Student: The target is a KTSC domain-containing protein, possibly just one domain of it: MPHVQSEAVAQIEYDAPSRTLFVRFTSGEWYSYFDVPPRVREAFEAAESKGRFFQEHIRDRYAYQGPLEVSA

The starting binder is an antibody Fv: VH: EVQLVESGAEVKKPGSSVKVSCKASGGTFNDYIISWVRQAPGQGLEWMGRIVVRFRVTRYAQKFQGRVTITADESTSTAYMELSSLRSEDTAVYYCARSNFGYSSSGMDYWGQGTTVTVSS VL: QSALTQPASVSGSLGQSVTISCTGTSSDERLGSYVSWYQQHPGKAPNLMIYDTTRASGVSNRFSGSKSGNTASLTISGLQAEDEADYYCSSYVSGGIWVFGGGTKLTVL

Predicted starting complex, target first:
Amino acid sequence: MPHVQSEAVAQIEYDAPSRTLFVRFTSGEWYSYFDVPPRVREAFEAAESKGRFFQEHIRDRYAYQGPLEVSA
Amino acid sequence: EVQLVESGAEVKKPGSSVKVSCKASGGTFNDYIISWVRQAPGQGLEWMGRIVVRFRVTRYAQKFQGRVTITADESTSTAYMELSSLRSEDTAVYYCARSNFGYSSSGMDYWGQGTTVTVSS
Amino acid sequence: QSALTQPASVSGSLGQSVTISCTGTSSDERLGSYVSWYQQHPGKAPNLMIYDTTRASGVSNRFSGSKSGNTASLTISGLQAEDEADYYCSSYVSGGIWVFGGGTKLTVL
Repeated sequence: MPHVQSEAVAQIEYDAPSRTLFVRFTSGEWYSYFDVPPRVREAFEAAESKGRFFQEHIRDRYAYQGPLEVSA
Repeated sequence: EVQLVESGAEVKKPGSSVKVSCKASGGTFNDYIISWVRQAPGQGLEWMGRIVVRFRVTRYAQKFQGRVTITADESTSTAYMELSSLRSEDTAVYYCARSNFGYSSSGMDYWGQGTTVTVSS
Repeated sequence: QSALTQPASVSGSLGQSVTISCTGTSSDERLGSYVSWYQQHPGKAPNLMIYDTTRASGVSNRFSGSKSGNTASLTISGLQAEDEADYYCSSYVSGGIWVFGGGTKLTVL
């Protein structure tokens, strides 16, 4: 189902000075991805399918940490 | 106005550990990145590591990997830096400093007054 | 040593201008994207002067930051006695890691 893919990525946040991307999945879990260039973040933000973009351009290309323990 | 207050000076023996606290007031602690920076007598500034408070993501300089642990307690707006297996060359002033997260991010614009840690036998 | 190279010392006379350089060790685009500058007087905590090219709140317009290629520069015009201090640049390098330059002692003559 098309909306299942959009439910895979629920939210993205980015810290430009440290090039660190934070992704919340529809599971509720957060992951951080390191050394993500600003141009990749811009393309991710503009993508019609965040889930597909993540799978094609983020998932296996950047070092990561997670699941994160996010503060309330 | 943001203010960072660090715990008091420490005198430690080699092989022990120290845990320095950094209490923040003003602003929203959950939006901070807290860095720890030390300065040995007569030396320059040395970045040790940081925590992105909201996500509890930590990164440490290679030199300190395995000896440093940086944590945060959101309920008390306090960050901590613990350095283990202390040596005499760990004698320094330890600063905490904050940056804002994201597009409103800044440099380290607020600093604690520093905590002197002396390691001697 | 440090991934960021600064001169060990610079000097200038009252009323003159000085420039302190900060050079990355590689041409990696990530180095130097956001360079900040800190002033430190003896016995005091560092003070943010410049973040990227923006002066921190309350910092005199005598301080300006610029970047060209792999070199960032702090320029202090109209030197005053209180400008005598140590100056550090700082930048992201990779993997969520930040570094400081080795520091520059500014002497006001």

Where do they meet?

Tutor: At target strands bearing E13, D15 and the aromatic F22, W30 and F34, along with a helical stretch from A16 to S18 and loop residues such as D35 and L68. Target residues have no prefix, while H: and L: mark the binder's heavy and light chains, each numbered sequentially. Every structure and binding outcome here is computed, not measured.

Student: What does N to D at position H:100 do?

Tutor: This candidate ranks about level with the start. Both side chains, in CDR-H3, only graze D15, which may be why the added charge matters little. The start remains the reference, meaning the best design so far, on which each candidate is built.

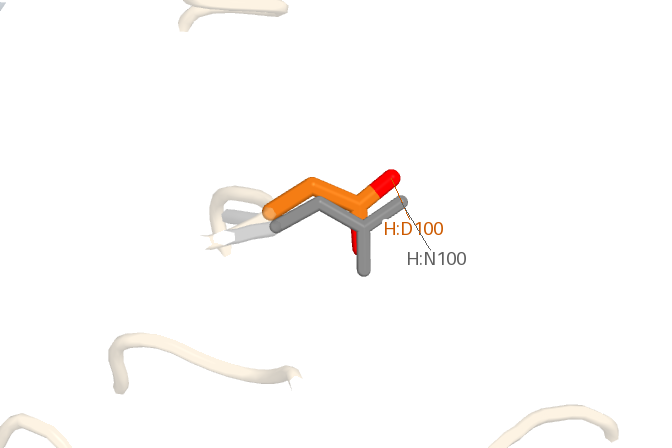
N to D at position H:100, with no target residue near enough to draw; close-ups show the old side chain gray, the new one orange and target residues blue. The close-ups each come from a single predicted structure, whose polar contacts are dashed; the description keeps to bonds found in a majority of the models.

Student: And S to R at position H:99?

Tutor: It is predicted to bind better and becomes the reference. Serine has no consistent target contact, whereas arginine forms a salt bridge with D15 and rests against P17. Reaching that acid with a long, positive side chain seems to outweigh losing the H:V52 contact with F22 and the H:V53 backbone hydrogen bond to S71.

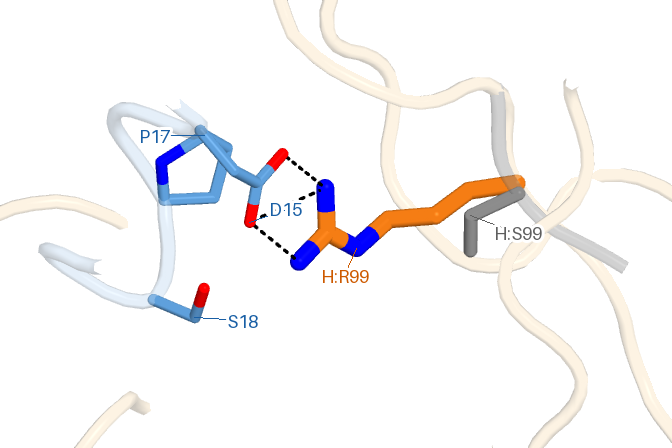
S to R at position H:99, with target D15, P17 and S18.

Student: What about R to N at position H:99?

Tutor: That is expected to hurt badly, so arginine stays. The candidate cannot be placed reliably on the target, leaving no new contacts to interpret. A short, neutral asparagine presumably cannot replace the salt bridge to D15.

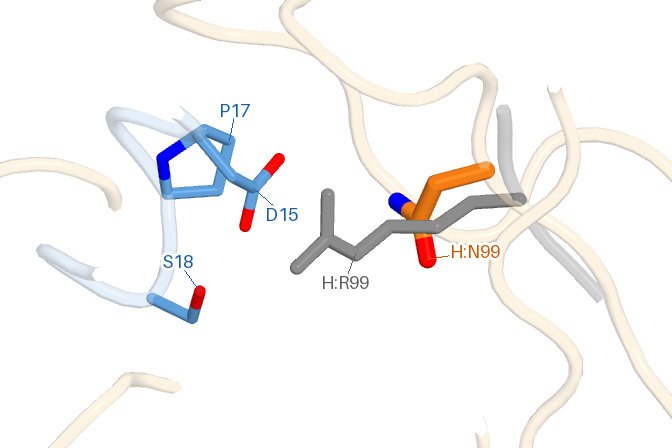
R to N at position H:99, with target D15, P17 and S18.

Student: How does F to L at position H:55 fare?

Tutor: It ranks far higher and is the new reference. Phenylalanine, in CDR-H2, lies against F22, W30, L68 and V70; leucine keeps F22 and W30 and touches E13. Nearby, H:R54 gains a salt bridge with E13, H:V52 regains F22, and H:V57 trades F34 for W30. The H:E74 hydrogen bond to S71 and the L:Y34 contact with A16 disappear. The smaller hydrophobic side chain may let the loop settle better against the strands.

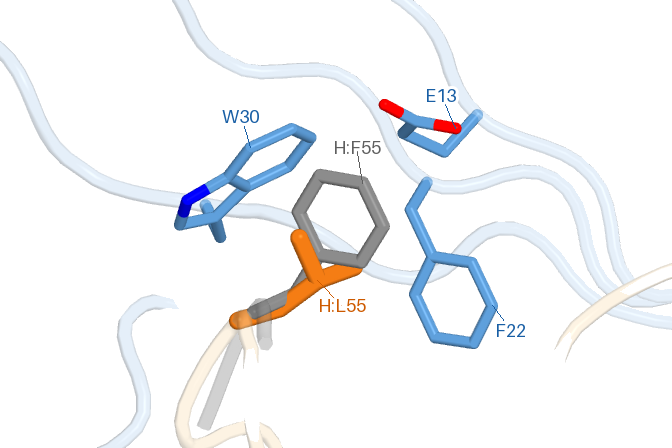
F to L at position H:55, with the old binder laid onto the new pose beside target E13, F22 and W30.

Student: What happens with R to Y at position H:99?

Tutor: It is expected to be a much weaker binder, and the reference stands. No trustworthy binding geometry emerges. Tyrosine is large but uncharged, which suggests that bulk cannot substitute for arginine's pairing with D15.

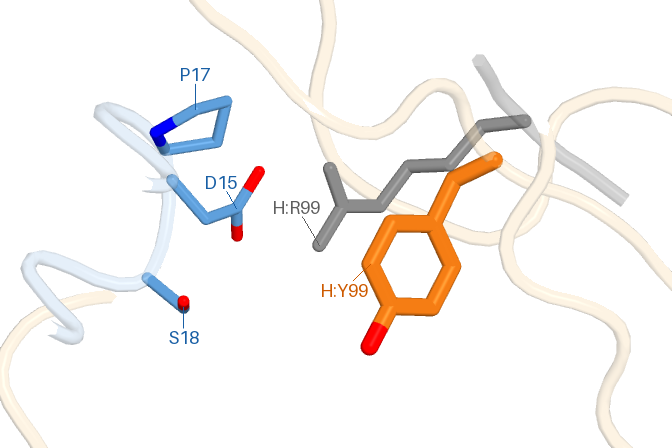
R to Y at position H:99, with target D15, P17 and S18.

Student: And Y to S at position H:103?

Tutor: The mutation is predicted to be advantageous and is carried forward. Tyrosine contacts Y14, A16 and R41 and hydrogen-bonds to R41, while serine merely brushes P17. The contacts do not explain the gain. Perhaps accommodating the ring costs more than its interactions return.

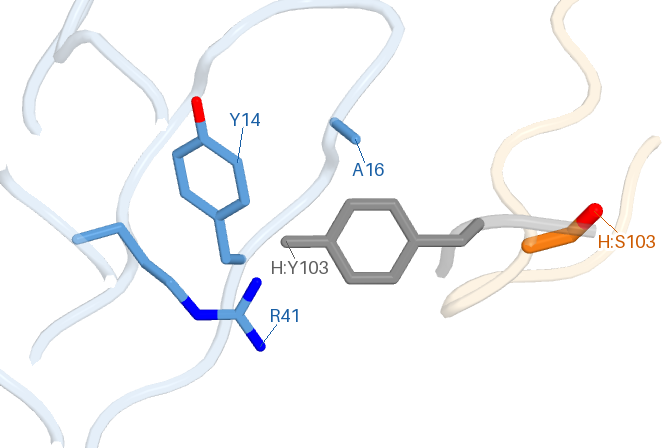
Y to S at position H:103, with target Y14, A16 and R41.

Student: In the light chain, what does G to M at position L:32 do?

Tutor: It leaves the ranking essentially unchanged, so the reference keeps glycine. Neither residue engages the target consistently from this spot in CDR-L1. L:Y92 picks up some packing against D35, without evident benefit.

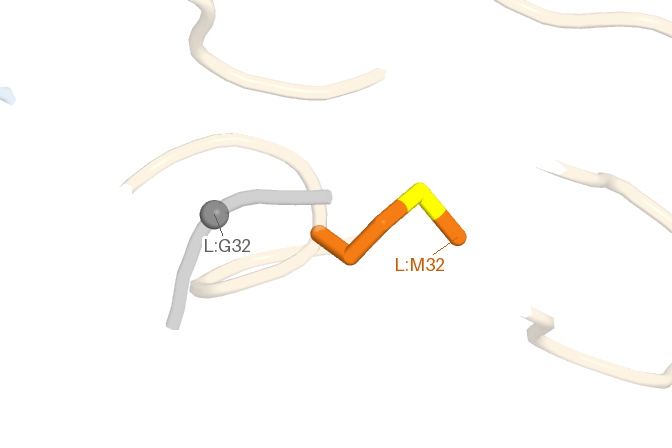
G to M at position L:32, with no target residue near enough to draw.

Student: How about Y to D at position L:92?

Tutor: It is predicted to be very damaging and is dropped. Tyrosine, in CDR-L3, leans on S18 and hydrogen-bonds to both the S18 backbone and D35. Aspartate still touches S18, but loses those bonds and brings a negative charge close to D35, so repulsion is a likely contributor. Backbone hydrogen bonds from L:G95 to D35 and from H:T58 to Q65 also go, as does the H:V52 contact with F22.

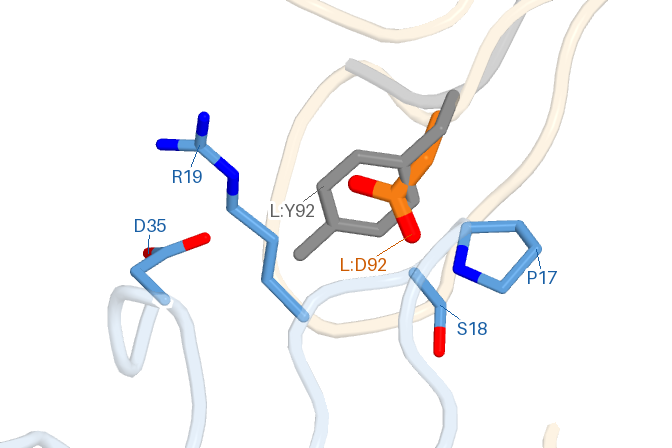
Y to D at position L:92, with target P17, S18, R19 and D35.

Student: What comes of T to H at position H:58?

Tutor: It is predicted to be tolerated, with no gain, and threonine stays. The backbone hydrogen bond to Q65 gives way to glancing contacts with Q65, L68 and V70. Meanwhile H:R56 comes to rest on V70, which may compensate.

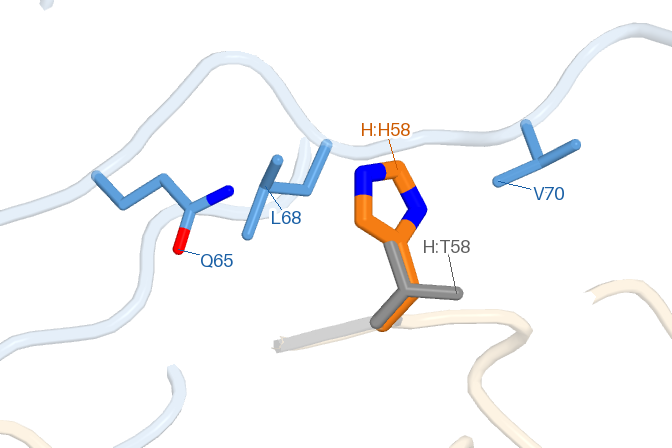
T to H at position H:58, with target Q65, L68 and V70.

Student: And L to F at position H:55, now that H:S103 is present?

Tutor: It ranks far lower, so leucine is retained. Phenylalanine keeps leucine's partners and adds L68 and V70. H:V57 shifts from W30 back to F34 and H:G102 gains a backbone hydrogen bond to D15, but the H:R54 salt bridge and the H:T58 bond to Q65 are lost. The ring appears to touch more of the target at the expense of the loop's overall fit.

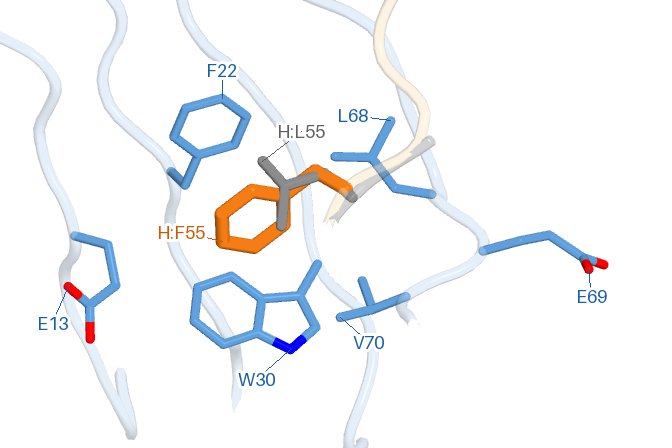
L to F at position H:55, with the old binder laid onto the new pose beside target E13, F22, W30, L68 and V70.

Student: What does R to Y at position H:59 do?

Tutor: It is predicted to bind far worse and is set aside. Arginine lies against F34 and hydrogen-bonds to Q65, whereas tyrosine only packs against Q65. New backbone hydrogen bonds join H:R56 to S71 and H:T58 to E69, but H:T58 loses its bond to Q65, L:Y92 its bond to S18, and H:V52 its contact with F22. Arginine's flexible chain and flat, charged tip probably suit an aromatic and a polar neighbor at once.

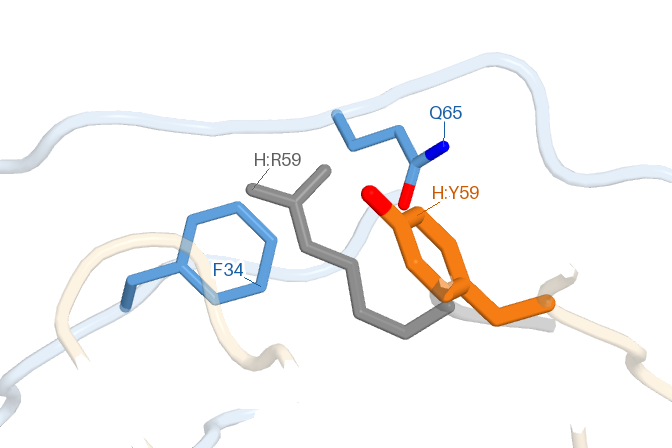
R to Y at position H:59, with target F34 and Q65.

Student: How does L to Y at position H:55 compare?

Tutor: It is expected to hurt greatly, and the reference holds. Tyrosine keeps F22 and W30 but exchanges E13 for L68 and V70. As with phenylalanine, H:R54 loses E13, H:V57 moves from W30 to F34, and H:T58 loses its bond to Q65. Hydrogen bonds from H:R54 and H:E74 to S71 do not rescue it. An aromatic ring again seems to seat the loop less favorably.

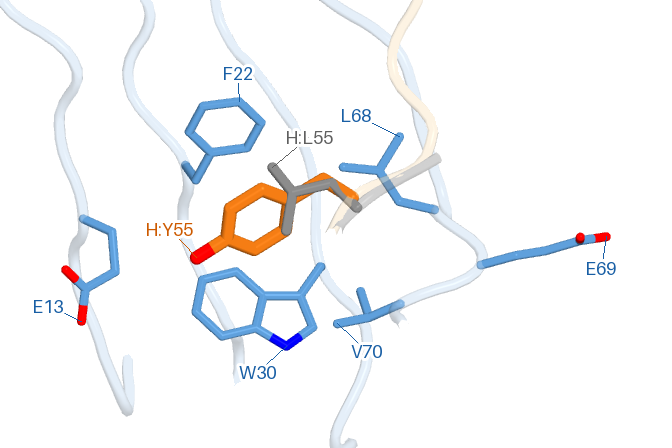
L to Y at position H:55, with the old binder laid onto the new pose beside target E13, F22, W30, L68 and V70.

Student: And L to N at position H:55?

Tutor: It ranks lower, though by less than the aromatics, and leucine stays. Asparagine hydrogen-bonds to E13 and touches W30 but gives up F22. H:F101 loses its contact with D15, while H:R56 gains contacts with V70 and S71. Being close to leucine in size, asparagine may fit the space while lacking the hydrophobic surface that suits F22.

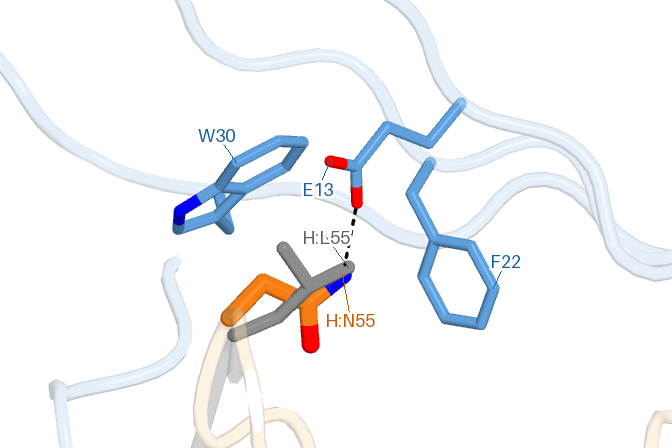
L to N at position H:55, with target E13, F22 and W30.

Student: What about R to S at position H:54?

Tutor: Predicted binding is about the same, so the reference is unchanged. Serine gives up the salt bridge with E13 and finds no lasting partner. That bridge therefore looks dispensable, and is unlikely by itself to explain leucine's advantage next door.

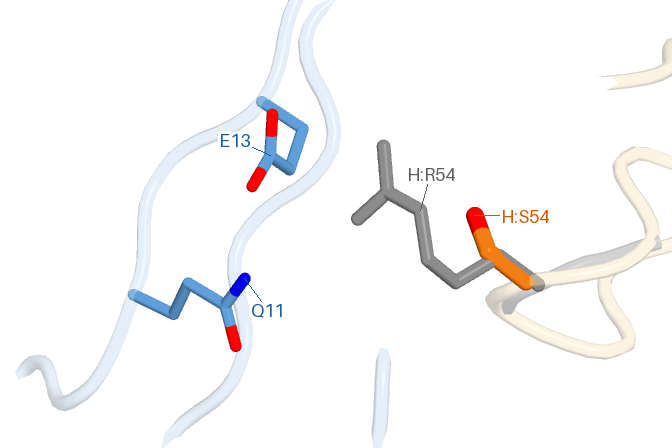
R to S at position H:54, with target Q11 and E13.

Student: And G to R at position L:95?

Tutor: It ranks alongside the reference and is not adopted. The backbone hydrogen bond to D35 persists, as it needs no particular side chain. Arginine adds packing against F34, apparently to little effect.

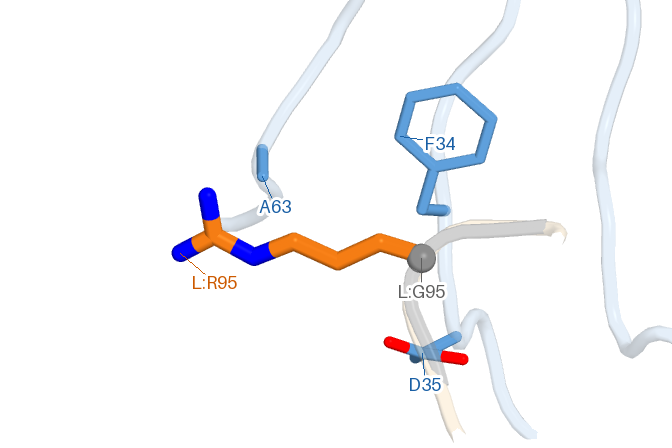
G to R at position L:95, with target F34, D35 and A63.

Student: Which design ranks highest overall?

Tutor: The one combining S to R at position H:99, F to L at position H:55 and Y to S at position H:103. Its interface is confidently modelled, and it is predicted to bind far better than the start: VH: EVQLVESGAEVKKPGSSVKVSCKASGGTFNDYIISWVRQAPGQGLEWMGRIVVRLRVTRYAQKFQGRVTITADESTSTAYMELSSLRSEDTAVYYCARRNFGSSSSGMDYWGQGTTVTVSS VL: QSALTQPASVSGSLGQSVTISCTGTSSDERLGSYVSWYQQHPGKAPNLMIYDTTRASGVSNRFSGSKSGNTASLTISGLQAEDEADYYCSSYVSGGIWVFGGGTKLTVL

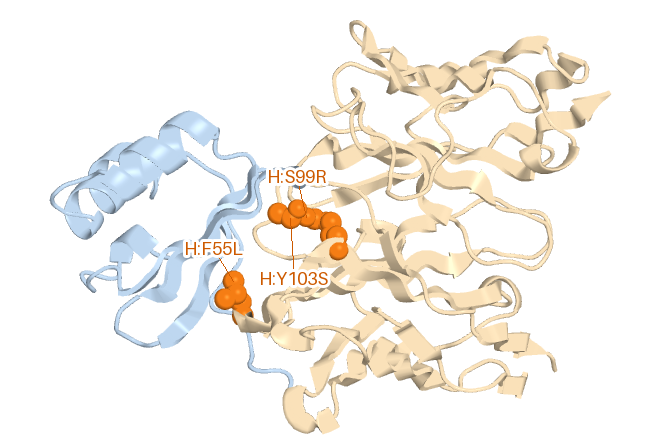
The whole final complex, with the target pale blue, the binder pale orange and side chains that differ from the start as orange spheres.

Student: So what does this target want from a binder?

Tutor: The predictions favor arginine at H:99 to pair with D15, a medium-sized aliphatic leucine at H:55 against F22 and W30, arginine at H:59 to engage F34 and Q65, and tyrosine at L:92 to hydrogen-bond with S18 and D35. They also prefer a small serine to tyrosine at H:103. H:V57, H:F101 and L:W98 supply further packing, though no candidate tests them. The mutations tried at H:54, H:58, H:100, L:32 and L:95 make little difference. The predictions argue against aromatic rings or, less strongly, asparagine at H:55, against asparagine or tyrosine at H:99, against tyrosine at H:59, and against an acid at L:92 facing D35.